The target is a carboxypeptidase regulatory-like domain-containing protein from Pirellulaceae.

Target sequence: MNVKPIFSSSKWLALAVVTVGMTLGCGGANGPRLGTVSGTVTLNGKPLADATVNFYHENDRPSHGKTDASGRYELEFTNTRKGAIVGENVVRITVATTEGEGVKPKREILQARYNTDSELRFDVESGDNTANFDLKHSGGGAGG

Starting nanobody, numbered sequentially along its chain: EVQLVESGGGLVQAGGSLRLSCVASGIKRLSPYAAWYRQPPGNERDWVATIGPDGSGAADSVKGRFTVSRDNAKNTLYLQMNSLEPEDTATYYCWDFFKNIWGQGTLVTVSS

The predicted pose of the binder on its target:
């Protein structure tokens, strides 16, 4: 005679959860999976307005954002899709502009490690992401 | 001053080909990441193709027809455009990702 189902237990729930997690991870069939990305940029603790923020994943389409007066940004992927590609993104932040934007050029004030030699990375997850960047003035100058 | 200058645009019949060039000046080398964008008349600028140190990618609408490449000795980024369609009509811009520098653009018109 069967004793009670001793294995009605969390083992099978854990397997179901793992299986569901794996199927959710396969969501890139019709193009790259995106996560939404928003956050703030500060420079020495103060909001950095009008900074251009770009995320780039491998050799795919970059995501674009620009900070407002409070230093807040939200990434756009296409004209109609928000966010950035899921995975590790290279991040680049600048305040400089070029004449190609139809406005007078602005000089870059941020350290090279935030743009030309960017060390900024962010691992975008599915769903909503908050990516805050707390930047510093060049304290090292030529010697740094 | 650092500048990107595109060239090679013009009028072409549907089914034809063009090769665009983007020459960087004022810097020794384009960034390892660079891209082509385009702006169709009356529309927003849109991504075309990206090249990085280990490969390249392109928008679905141009995949298989457009190829991005670079020549580091000439400090030049290229866009080879084949099997052109009227919807490829746009001003094409090159972009240096790390410097966030755009060129002034070159117009491509594809007639049916």

All structures and binding effects here come from computation, not measurement.

Q: In the computational model, does G55A tighten or loosen the complex?

A: It loosens it greatly, so the starting design remains the reference. In the binder's CDR2 loop, glycine and alanine alike only graze target Asn59. Farther away, binder Phe98 loses target Ser118, and binder Asn100 loses its hydrogen bonds to target Arg92 and Thr94. Glycine may allow a backbone shape that seats the whole binder.

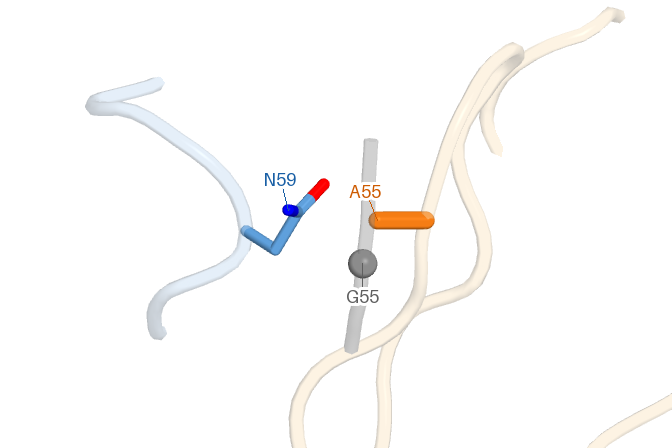
G55A beside target Asn59, with the old side chain gray, the new one orange and the target blue. Only one of the repeated predictions is pictured each time, with dashes for its possible hydrogen bonds; some don't hold up in repeat predictions, and the text doesn't count them.

Q: Does N100D leave predicted affinity intact?

A: No, it drops sharply. In CDR3, Asn100 packs against and hydrogen-bonds to target Arg92 and Thr94. Aspartate bonds to target Thr52 and Thr94 but gives up the packing and the arginine bond. A neutral amide may be easier to bury here than a charge.

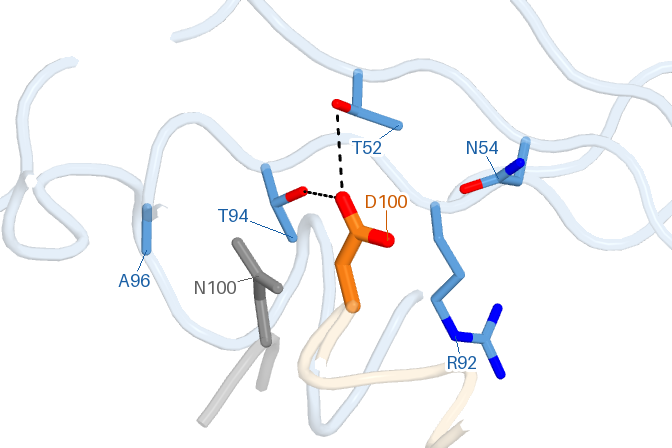
N100D with target Thr52, Arg92 and Thr94.

Q: With K99S, is the binder predicted to become less sticky toward the target?

A: Yes, far less sticky. Lys99 in CDR3 only brushes target Thr116, yet the serine candidate cannot be placed reliably on the target. So faint a contact does not explain the loss.

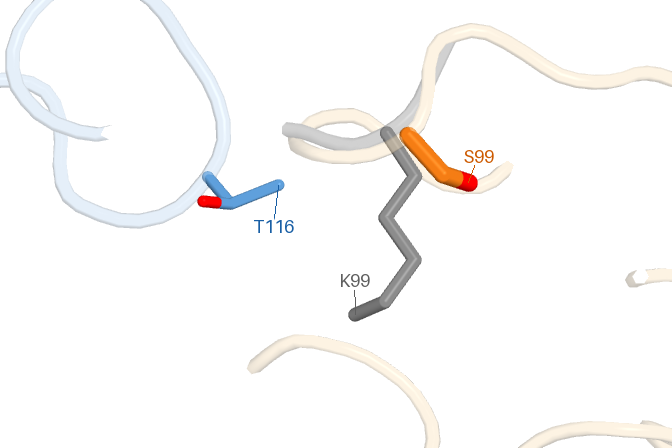
K99S laid onto the reference pose, near target Thr116.

Q: Does F98A tighten or loosen the modelled complex?

A: It loosens it severely. Phe98 in CDR3 rests against target Val90 on a strand and Asn115, Thr116 and Ser118 in a loop. With alanine, the binding position is uncertain, plausibly because a methyl group cannot span that patch.

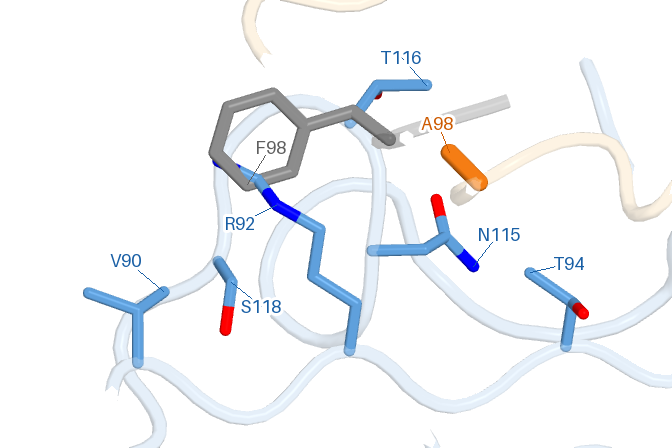
F98A with target Val90, Asn115, Thr116 and Ser118.

Q: Does computed affinity survive W95D intact?

A: No, it falls steeply. Trp95 in CDR3 covers target Asn54, Pro62 and His64, whereas aspartate makes no lasting contact. The binder shifts, gaining some contacts but losing others, including the bond from its Phe97 backbone to target Arg92. The broad ring probably anchors the binder as a small, charged group cannot.

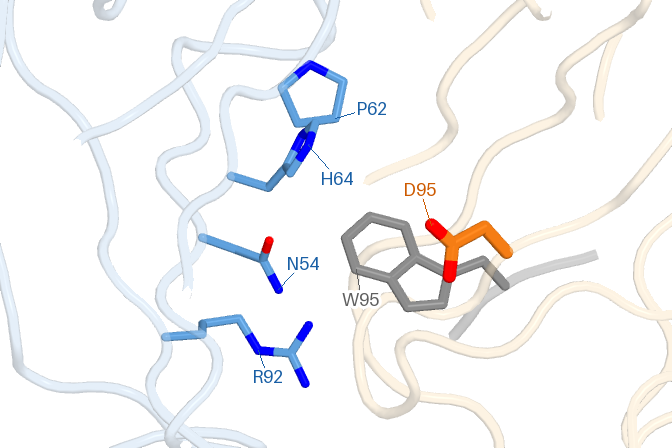
W95D with target Asn54, Pro62 and His64.

Q: With F98W, does the modelled binder become less sticky?

A: Yes, much less. Phenylalanine fits between target Val90 and the loop around Thr116, but the tryptophan candidate has no dependable pose. The double ring may be too bulky for that space.

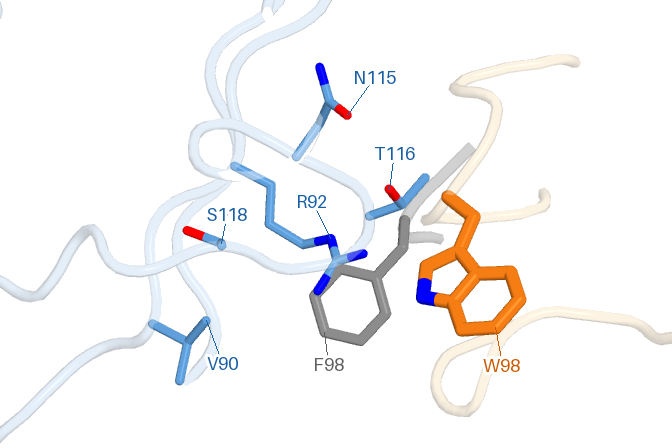
F98W with target Val90, Asn115, Thr116 and Ser118.

Q: In the model, does D54S tighten or loosen the complex?

A: It tightens it, and this candidate becomes the reference. Both residues at this CDR2 position only skim target Asn59, while binder Glu44 and Ile101 lose their packing against target Asn79 and Thr98, respectively. These contacts do not explain the gain. Possibly it helps to remove a negative charge near a target loop carrying Glu58 and Asp60.

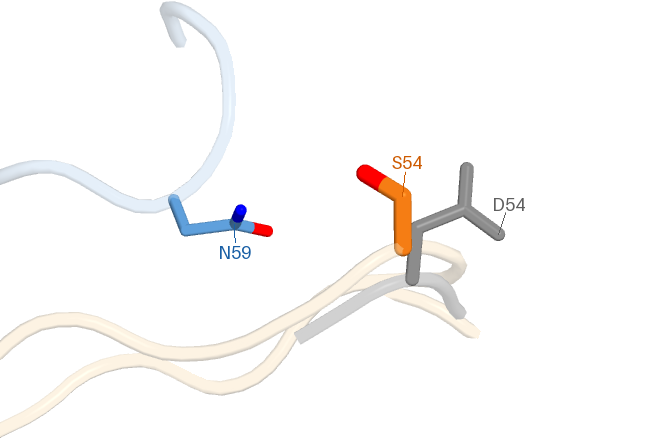
D54S beside target Asn59.

Q: Does F98Y leave predicted affinity intact?

A: No, it falls far below the new reference. Tyrosine lies against target Arg92 and Thr116, giving up phenylalanine's contacts with Val90, Asn115 and Ser118. Target Arg92 also loses its bond to binder Phe97 and its packing with binder Asn100. The added hydroxyl seems to displace the ring and disturb its neighbours.

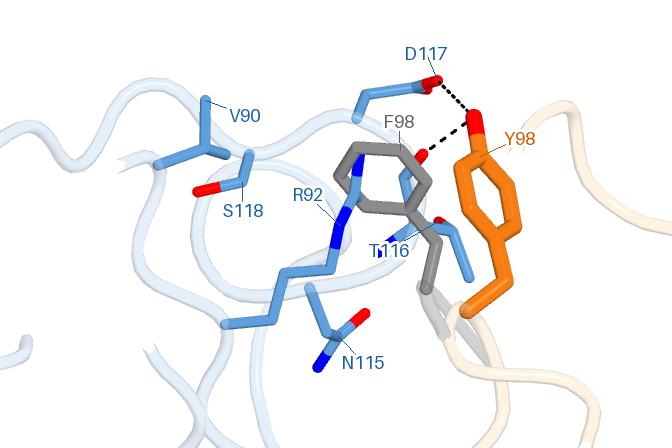
F98Y with target Val90, Arg92 and Thr116.

Q: With F97W, is the binder expected to be less sticky?

A: Yes, by a wide margin. Phe97 in CDR3 sits on target strand residues Asn54, Tyr56 and Arg92, with its backbone bonded to that arginine. Tryptophan yields no trustworthy arrangement, suggesting little room for a larger ring.

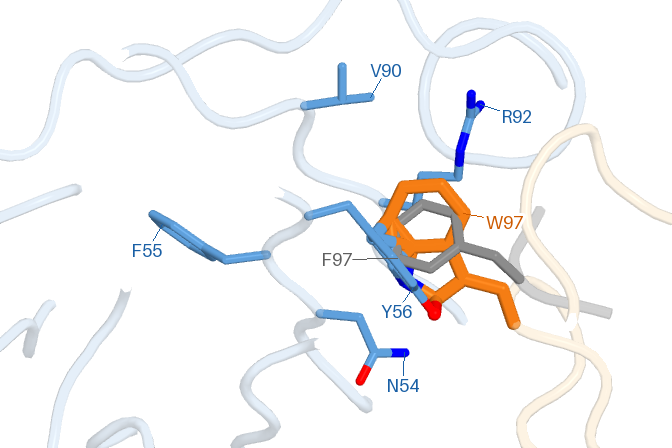
F97W with target Asn54, Tyr56 and Arg92.

Q: Does F98L tighten or loosen the computed complex?

A: It loosens it greatly. Of phenylalanine's target partners, leucine keeps only Thr116, and binder Asn100 loses its hold on target Thr94. Being hydrophobic is apparently not enough: the swaps at this position point to a need for phenylalanine's size and flat shape.

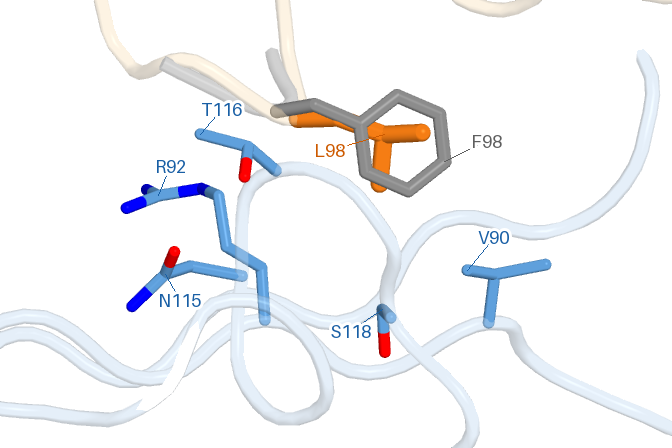
F98L with target Val90, Asn115, Thr116 and Ser118.

Q: Is modelled affinity intact after F97Y?

A: No, it drops heavily. Phenylalanine settles against target Asn54, Tyr56 and Arg92, but with tyrosine the binder's placement is in doubt. Even an extra hydroxyl may crowd this site.

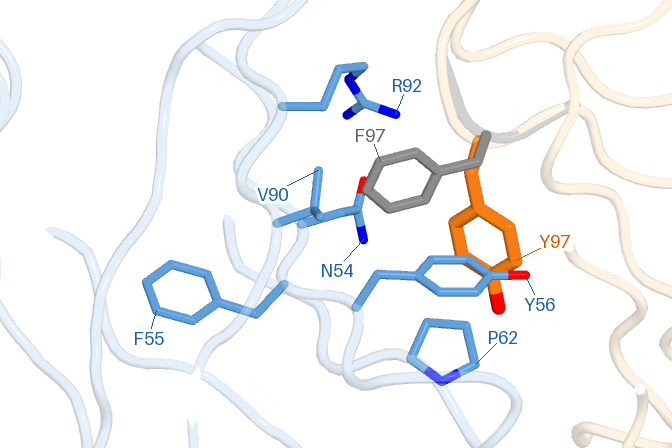
F97Y laid onto the reference pose, with target Asn54, Tyr56 and Arg92.

Q: With S56T, is the binder predicted to become less sticky?

A: No, it becomes stickier, and the reference now carries D54S/S56T. Like serine, threonine at this CDR2 position hardly meets target Asn59, but binder Pro53 now packs against target Tyr56. Threonine's branched side chain may help indirectly by steadying the loop.

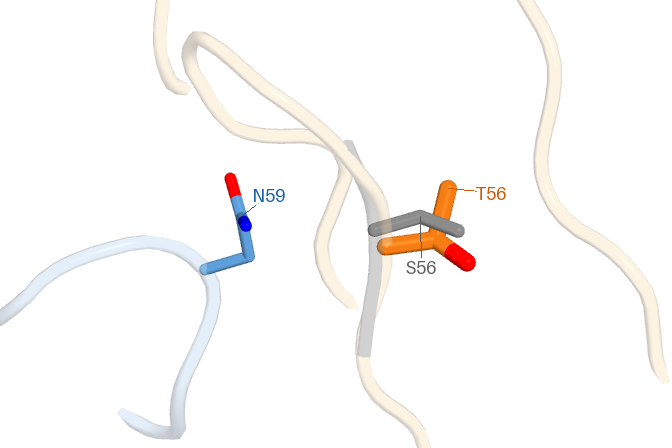
S56T beside target Asn59.

Q: On this reference, does N100D tighten or loosen the modelled complex?

A: It loosens it. This time aspartate keeps asparagine's packing with target Arg92 and Thr94 and its hydrogen bond to Thr94, and it forms a salt bridge with Arg92. Binder Trp47 gains contact with target Asp60, but binder Pro53 leaves target Tyr56 and binder Ser54 loses a backbone bond to target Asn59. The salt bridge may not repay those losses and the cost of stripping water from a charge.

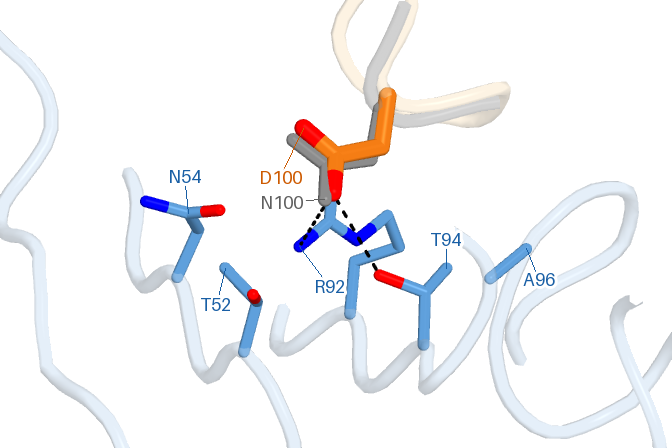
N100D with target Arg92, Thr94 and their neighbours.

Q: Does G52N leave predicted affinity intact?

A: Yes, it is about the same, and the swap is not carried forward. Gly52 in CDR2 scarcely reaches target Asn59, whereas asparagine packs against it and bonds to the backbone of target Glu58. Among other changes, binder Thr56 gains a backbone bond to target Asn59, while binder Ser54 loses its bonds there and binder Pro53 leaves target Tyr56. Gains and losses appear to cancel.

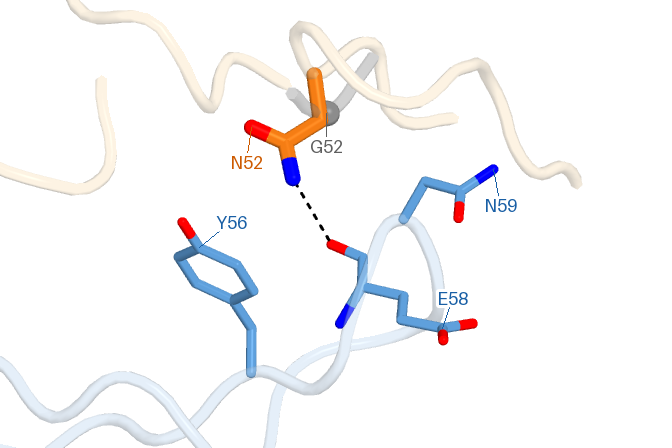
G52N with target Tyr56, Glu58 and Asn59.

Q: With F97Y on the current reference, is the binder expected to be less sticky?

A: Yes, far less. Binder Phe97 here contacts target Phe55 as well as Asn54, Tyr56 and Arg92, and tyrosine again gives no reliable pose. The altered CDR2 does not seem to make this site more forgiving.

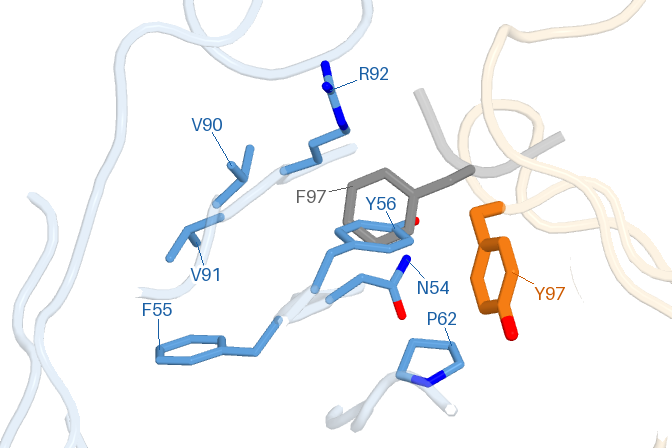
F97Y with target Asn54, Phe55, Tyr56 and Arg92.

Q: Which candidate is best overall?

A: D54S/S56T, which is predicted to bind far better than the start and has a confidently modelled interface.

Final sequence: EVQLVESGGGLVQAGGSLRLSCVASGIKRLSPYAAWYRQPPGNERDWVATIGPSGTGAADSVKGRFTVSRDNAKNTLYLQMNSLEPEDTATYYCWDFFKNIWGQGTLVTVSS

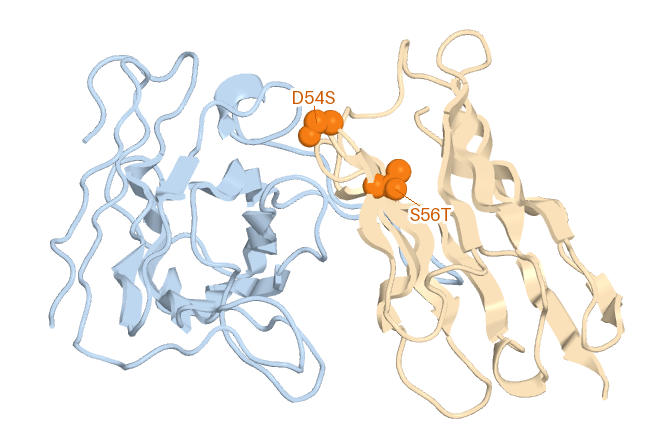
The final complex, with the target pale blue, the binder pale orange and the D54S/S56T side chains as orange spheres.

Q: What does this target want from a binder?

A: The predictions favor a closely fitted, aromatic CDR3. Binder Trp95 covers target Asn54, Pro62 and His64, binder Phe97 sits by target Tyr56 and Arg92, and binder Phe98 spans target Val90 and the Thr116 loop. Beside them, neutral Asn100 holds target Arg92 and Thr94.

In CDR2, they favor small, uncharged residues around target Asn59, namely Ser54, Gly55 and Thr56, while position 52 accepts glycine or asparagine. The model also pairs binder Tyr33 with target Tyr56, binder Tyr37 with target His64, and binder Asp46 and Trp47 with target Arg61, though no swap tests these.

The predictions argue against replacing either binder phenylalanine, even with another aromatic residue, and against aspartate at 95 or 100. They also disfavor alanine for binder Gly55 and serine for Lys99, so a faint contact is no assurance that a position is free to change.